Researcher: The target is a protein-tyrosine phosphatase from Mucoromycotina, possibly one domain of it: MPGLPPLIPPFRFAAVEDNVFRGGFPKLRNLRFIKRLHLKTLLSLTPDPLPEEIQQFCNEQDITMIHLKVDKMKEDNIPLTYTRTIVAIQTIIDPTNLPIYIHCLDGSDVIGLVVGCLRKLEMWNTSSAMGEYLR

The starting nanobody, numbered sequentially, is: QVQLVESGGGLVQPGGSLRLSCAASGFTFSSSYMSWVRQAPGEGFEWVSSIITRGRTIDGDSAKGRFTTSRDDAKNTLYLQMSNLQPEDTGVYYCATSKVLTFDDDYASWGQGTQVTVSS

This is the structural model for those sequences.
Amino acid sequence: MPGLPPLIPPFRFAAVEDNVFRGGFPKLRNLRFIKRLHLKTLLSLTPDPLPEEIQQFCNEQDITMIHLKVDKMKEDNIPLTYTRTIVAIQTIIDPTNLPIYIHCLDGSDVIGLVVGCLRKLEMWNTSSAMGEYLR
Amino acid sequence: QVQLVESGGGLVQPGGSLRLSCAASGFTFSSSYMSWVRQAPGEGFEWVSSIITRGRTIDGDSAKGRFTTSRDDAKNTLYLQMSNLQPEDTGVYYCATSKVLTFDDDYASWGQGTQVTVSS
């Protein structure tokens, strides 16, 4: 029997932590790989929602699609508002949304901002836990 | 065509309760994401809550602990049970539908809204 084609992760795919994944815009060629993540949520930080073919895949796999609109005007230098950044972080830390894939168009600047904010919050919680221990 | 008709708004005293309904037609309700969005006088739109397939809800800060969103797919109806209402909850409440969950005013279709006024 001929083998299946190789699994192709989305561009710049990476695990941020257990059950939290990041990367670029998912394409049809990525769907076999994405299926293996057993996602509950797909969070899009993009100008437009996912195309219909990807939406159909998500519906079939019972993956919740969340879209946080990102302004695509690079002259603005405002890639994601403070409010939308907070919504993204709140979505990621809610365990009912995991496993989650967080993506933008190319998997770089906007996602890096959100992941950076998440990691600073995690460091703050570690410091608070240390302070609680020392009381 | 897609129709969303809100009802159940009105005048209520602070601390009171209201139940909003949104009757939907012209699309496959059971496979759609449904949201409540509100607009206070002179303000922009504020996302209140959403309910996705299989009844899972995602609530905004204004809704947590006070509002409960539910859907009845057999009746094509979305509900918002509001309790402990305060004057800052005053506004027009809209039912909206989308193919993905969104928190902006970029919904596929909107209802005409129902007025909620909380005043002593």

Modeller: Every structure and outcome here is a computed prediction, with no lab measurement behind it.

Researcher: Could V100F/F103L in the binder's CDR3 weaken the interaction?

Modeller: Unlikely; it should strengthen it, so this becomes the current lead. Phe100 meets the same target residues as valine, Pro49, Gln55, Met65 and His67, and may cover them more fully. Leu103 keeps the target's Leu68 and Val87 but loses Ile66. The binder's Tyr33, Trp47 and Asp104 also gain packing. Neither mutation can take sole credit.

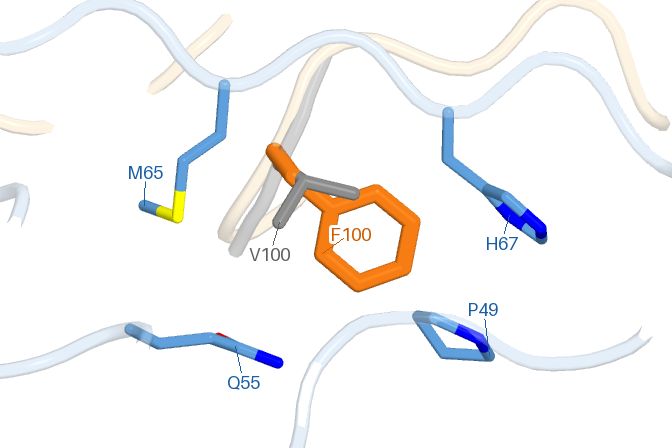
V100F beside target Pro49, Gln55, Met65 and His67, with the old side chain gray, the new one orange and the target blue. In every panel, a dashed line is a polar contact in that particular model; the text goes by what most predictions agree on, which may be fewer bonds.

Researcher: How does R56I/D104K compare with the current lead?

Modeller: It probably underperforms badly, with no reliable pose. In the lead, CDR2's Arg56 hydrogen-bonds to target Asn97, which an isoleucine side chain cannot do. Asp104 forms a salt bridge with target Arg84 and touches Lys69, so a lysine there may be repelled.

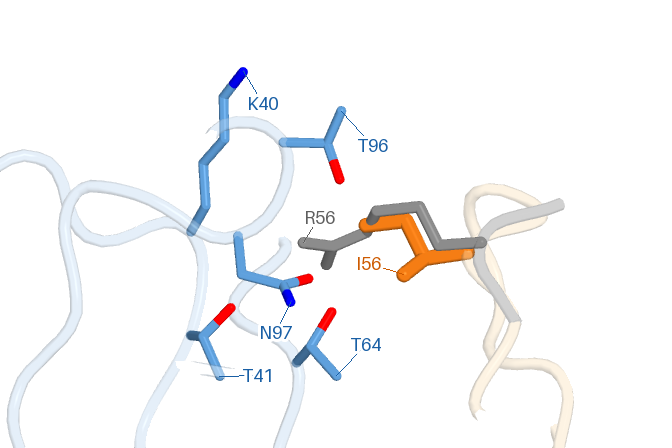
R56I overlaid on the earlier pose, near target Thr64, Thr96 and Asn97.

Researcher: Does L103F/D104E make it a weaker binder?

Modeller: Yes, far weaker in the prediction, and its placement is uncertain. The starting binder accommodated Phe103, so I suspect Glu104: it keeps the charge, but may be too long for the bridge to target Arg84. That remains an inference.

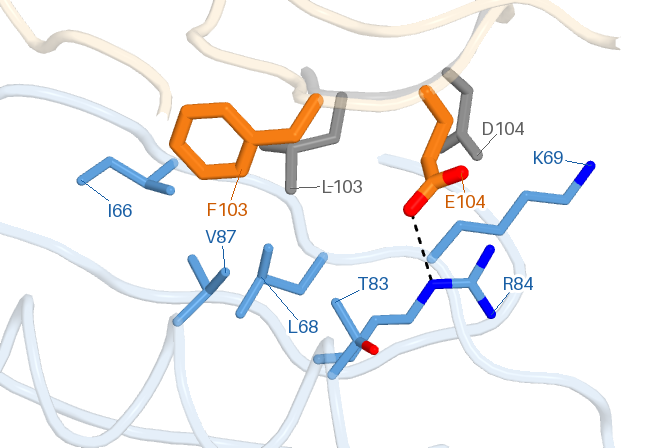
L103F/D104E near target Leu68, Lys69, Arg84 and Val87.

Researcher: If R54G/F100V were the only difference, would binding remain the same?

Modeller: No, predicted binding drops sharply. Glycine gives up the salt bridge from CDR2's Arg54 to target Asp62. Val100 reaches target Gln55, Met65 and Ile66, but misses Pro49 and His67, which the larger ring covers.

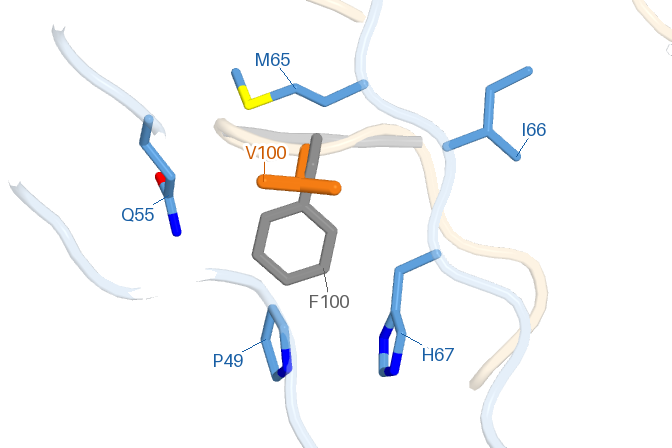
F100V among target Pro49, Gln55, Met65, Ile66 and His67.

Researcher: Could R54F/R56K weaken the interaction?

Modeller: Unlikely; it should stay similar, and the lead stands. Phe54 loses the bridge to target Asp62 and finds no lasting contact. Lys56 keeps a hydrogen bond to target Asn97, adds one to Thr96 and pairs with Asp94, perhaps compensating. The Asp62 bridge therefore looks dispensable.

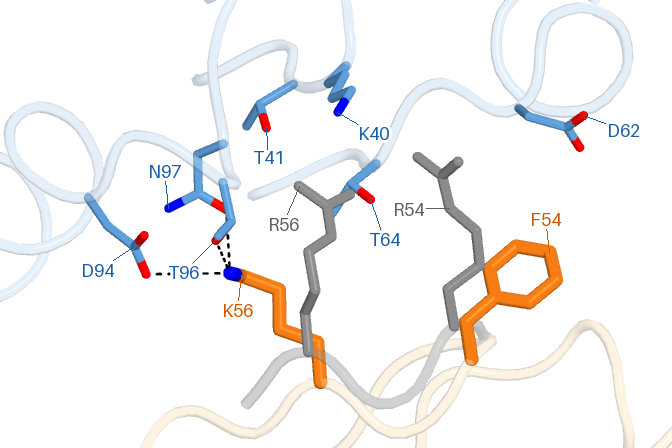
R54F/R56K near target Asp62, Asp94, Thr96 and Asn97.

Researcher: How does F100H/L103E measure up?

Modeller: It probably falls far below the lead, and no dependable pose emerges. Histidine is smaller and more polar than the ring lying against target Pro49 and Met65. Glutamate brings a charge where leucine meets target Leu68 and Val87, and burying it would likely be costly.

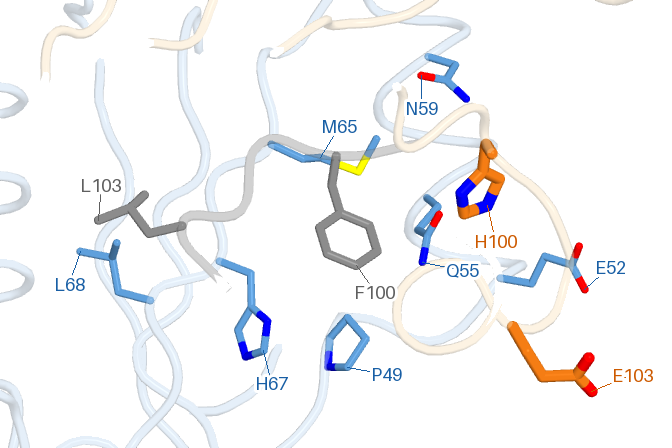
F100H/L103E overlaid on the earlier pose, near target Pro49, Met65, His67 and Leu68.

Researcher: Does I52Y/R54A, both in CDR2, weaken binding?

Modeller: Yes, greatly, by the prediction, leaving the pose unresolved. Ile52 rests against target Thr64, where tyrosine may be too bulky. Alanine also removes the bridge to target Asp62, though an earlier candidate tolerates that loss.

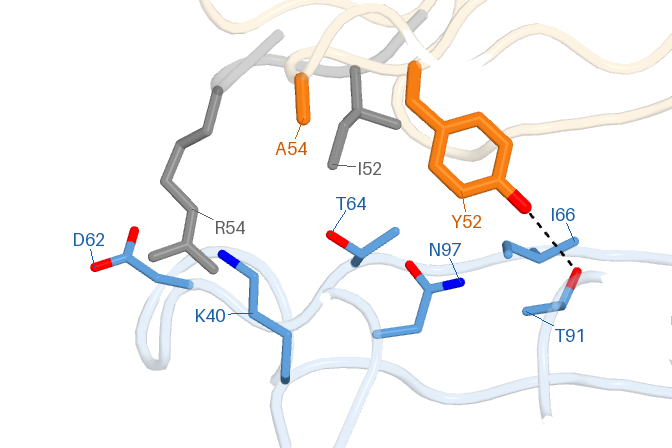
I52Y/R54A near target Asp62, Thr64 and Ile66.

Researcher: With only F100N/L101M changed, would binding hold?

Modeller: No, it is expected to fall steeply, with no trustworthy pose. Asparagine offers little of Phe100's nonpolar surface. Leu101 makes backbone-to-backbone hydrogen bonds with Met65 and His67 in a target strand, and packs against Ile66. Methionine could keep those bonds in principle, so its share of the loss is unclear.

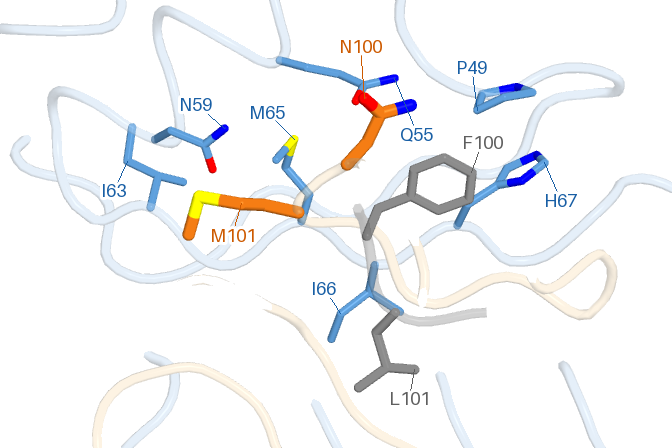
F100N/L101M overlaid on the earlier pose, near target Pro49, Met65, Ile66 and His67.

Researcher: Could Y33W/I58F weaken the interaction?

Modeller: Yes, it likely weakens it severely, and the binder has no convincing placement. CDR1's Tyr33 lies against target Thr64 and hydrogen-bonds to the Met65 backbone, while CDR2's Ile58 touches target Val87. Tryptophan lacks tyrosine's hydroxyl, and both larger side chains may crowd the interface.

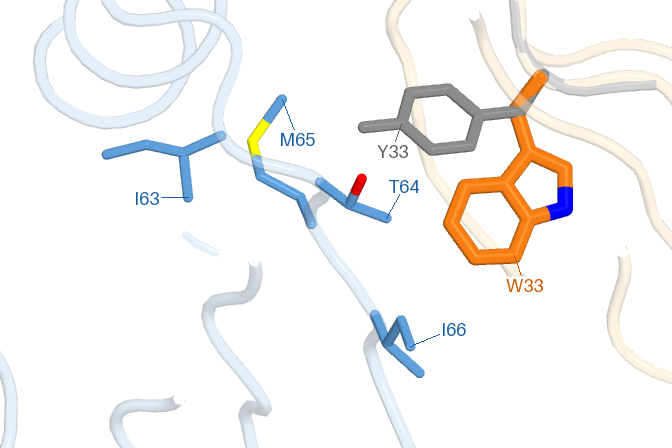
Y33W overlaid on the earlier pose, near target Thr64 and Met65.

Researcher: How does I52K/R56E compare?

Modeller: It probably does far worse, again without a reliable pose. Lysine puts a charge at Ile52's contact with target Thr64. Glutamate replaces the arginine bonded to target Asn97, and may be repelled by nearby Asp94.

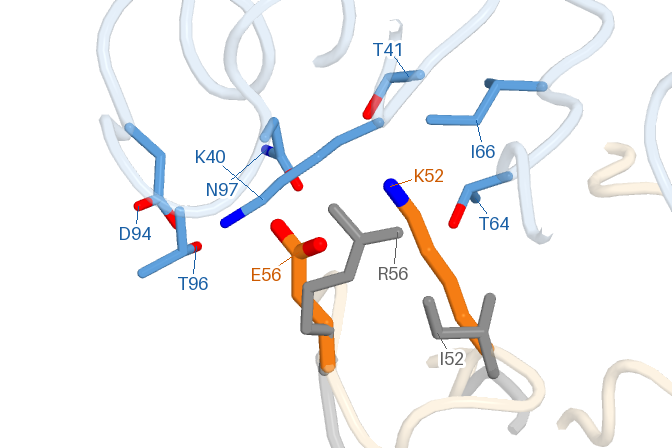
I52K/R56E overlaid on the earlier pose, near target Thr64, Asp94 and Asn97.

Researcher: Does T53P/L101V make it a weaker binder?

Modeller: No, it is predicted to bind more strongly and becomes the current lead. Val101 keeps leucine's backbone bonds to target Met65 and His67 and its packing against Ile66. Binder position 53 has no persistent target contact before or after, while the binder's Lys99 gains a salt bridge to target Glu52. Proline may stiffen CDR2 and valine favors strand geometry, but the contacts cannot establish either explanation.

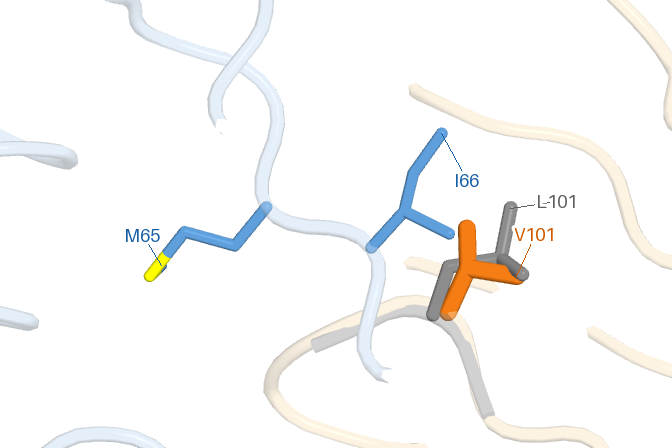
L101V beside target Met65 and Ile66.

Researcher: If Y33E/D59L were the only difference, would binding be unchanged?

Modeller: No, computed binding decreases greatly and the pose becomes uncertain. Glutamate lacks the ring that meets target Thr64 and the hydroxyl that can donate to the Met65 backbone. The binder's Asp59 has no stable target contact, so any effect there is unexplained.

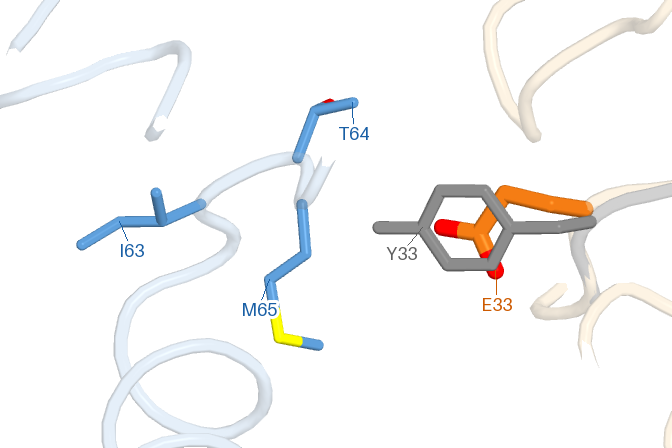
Y33E overlaid on the earlier pose, near target Thr64 and Met65.

Researcher: Could Y33H/D104Y weaken the interaction?

Modeller: Yes, likely by a lot, with no credible pose. Histidine may be too short to make Tyr33's bond to the target's Met65 backbone, and Tyr104 has no charge to pair with target Arg84.

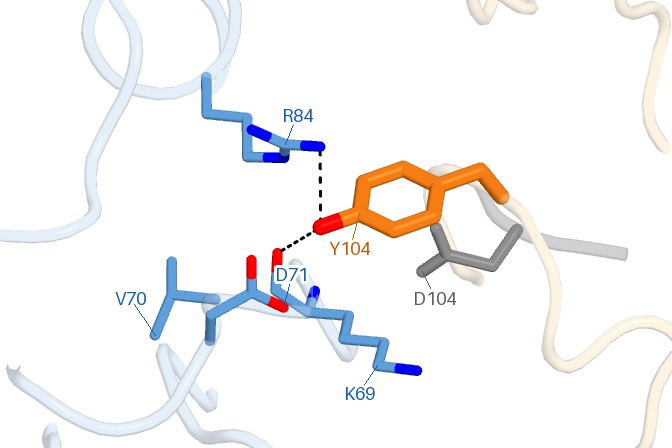
D104Y near target Lys69, Asp71 and Arg84.

Researcher: How does I52T/R56F fare against the current lead?

Modeller: It probably outperforms it, and takes over as lead. Thr52 still touches target Thr64. Phe56 trades arginine's hydrogen bonds to target Thr64, Thr96 and Asn97 for packing against Thr91, Asp94 and Asn97, so this polar patch seems to accept a ring. The binder's Ile58 shifts from target Ile66 to Val87, its Arg54 reaches target Lys40, and its Asp61 hydrogen-bonds to target Thr83.

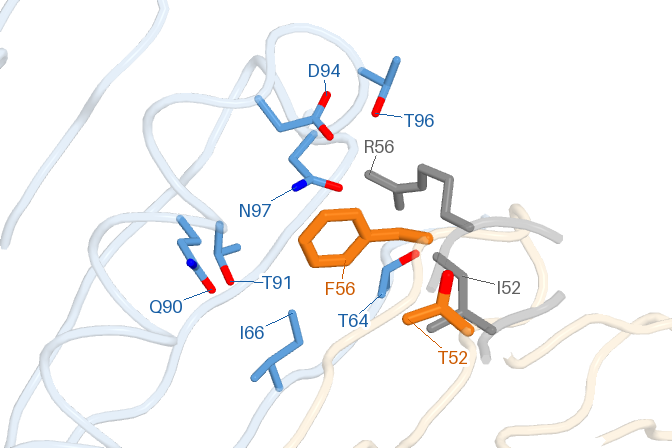
I52T/R56F near target Thr64, Thr91, Asp94 and Asn97.

Researcher: Does T52I/K99H weaken binding?

Modeller: No, predicted binding is about the same, so the lead stays. Ile52 meets target Thr64 just as threonine does. His99 loses the bridge to target Glu52 and only grazes Gln55 and Met65. That bridge seems optional, unless the two mutations offset each other.

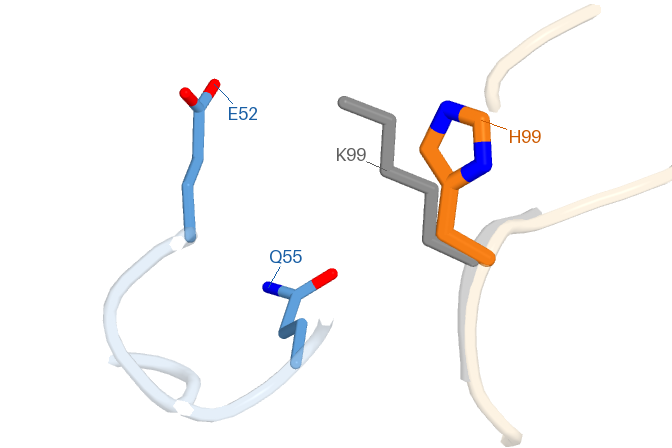
K99H near target Glu52 and Gln55.

Researcher: With R54W/F56Y as the only difference, would binding stay level?

Modeller: No, it should decrease sharply. Trp54 packs against target Asp62 and Ile63, giving up arginine's Lys40 contact and backbone bond to Asp62. Tyr56 leaves target Thr91 and Asp94 to hydrogen-bond with Thr96 and Asn97. The binder's Tyr33, Ile58 and Asp61 also lose contacts, suggesting a shifted fit that the new bonds cannot repay.

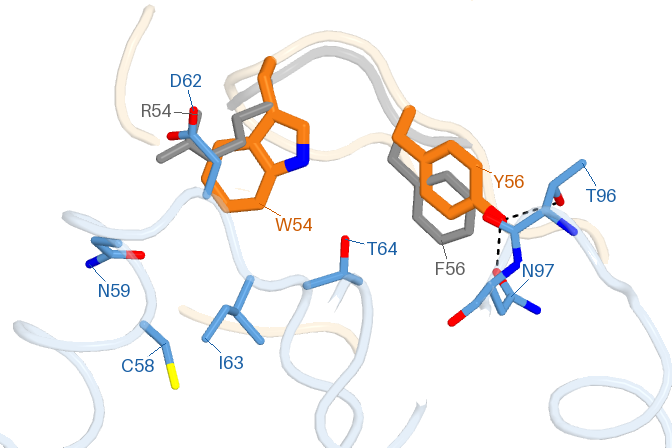
R54W/F56Y near target Asp62, Ile63, Thr96 and Asn97, with the old binder overlaid on the new pose.

Researcher: Could Y33F/F56R weaken the interaction?

Modeller: Yes, it likely weakens it greatly. Phe33 still touches target Thr64 but loses the hydrogen bond to the Met65 backbone. Arg56 swaps ring packing for a salt bridge to target Asp94 and a hydrogen bond to Asn97. Earlier leads carry Arg56, so the missing hydroxyl is a plausible contributor, though not isolated.

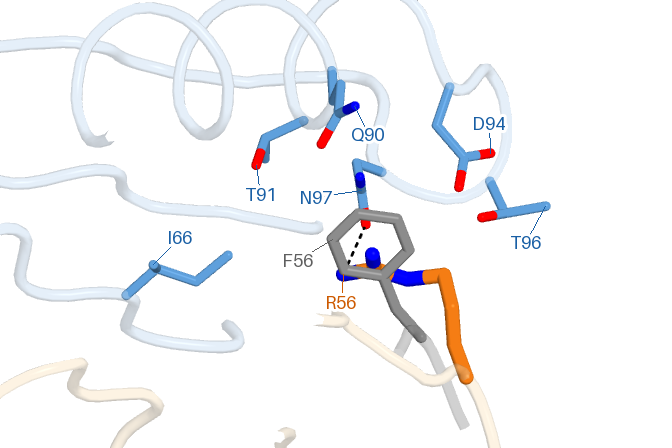
F56R near target Thr91, Asp94 and Asn97.

Researcher: Which design comes out best overall?

Modeller: The one carrying I52T/T53P/R56F/V100F/L101V/F103L, with a confidently modelled interface and far better predicted binding than the start: QVQLVESGGGLVQPGGSLRLSCAASGFTFSSSYMSWVRQAPGEGFEWVSSITPRGFTIDGDSAKGRFTTSRDDAKNTLYLQMSNLQPEDTGVYYCATSKFVTLDDDYASWGQGTQVTVSS

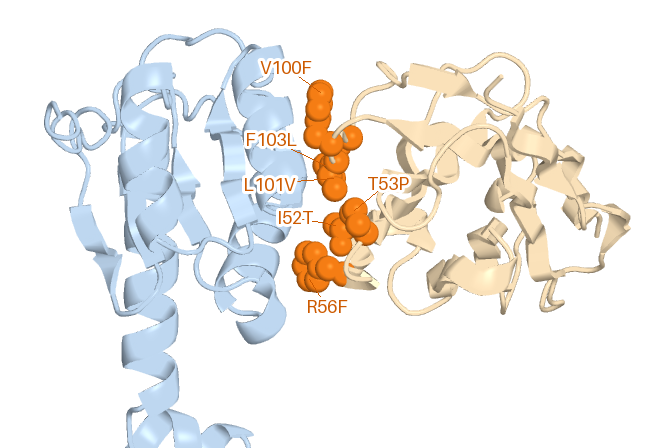
The final complex, with the target pale blue, the binder pale orange and the mutated side chains as orange spheres.

Researcher: What does this target want from a binder?

Modeller: The predictions favor a binder built around the target strand from Thr64 to Lys69. In CDR3, that means Phe100 over target Pro49 and Met65, valine at 101 pairing backbones with the strand, a nonpolar residue such as leucine at 103, and Asp104 facing target Arg84. CDR1 does best with Tyr33 bonding to the strand's backbone. CDR2 suits compact threonine or isoleucine at 52, Pro53 and Phe56, while the binder's Trp47 and Ile58 cover target Val87. The salt bridges from binder positions 54 and 99 look negotiable.

The predictions argue against replacing Tyr33 or Asp104, shrinking Phe100, putting bulk or charge at 52, and placing an acid at 56 or 103. Because the mutations all come in pairs, each single-position preference remains an inference.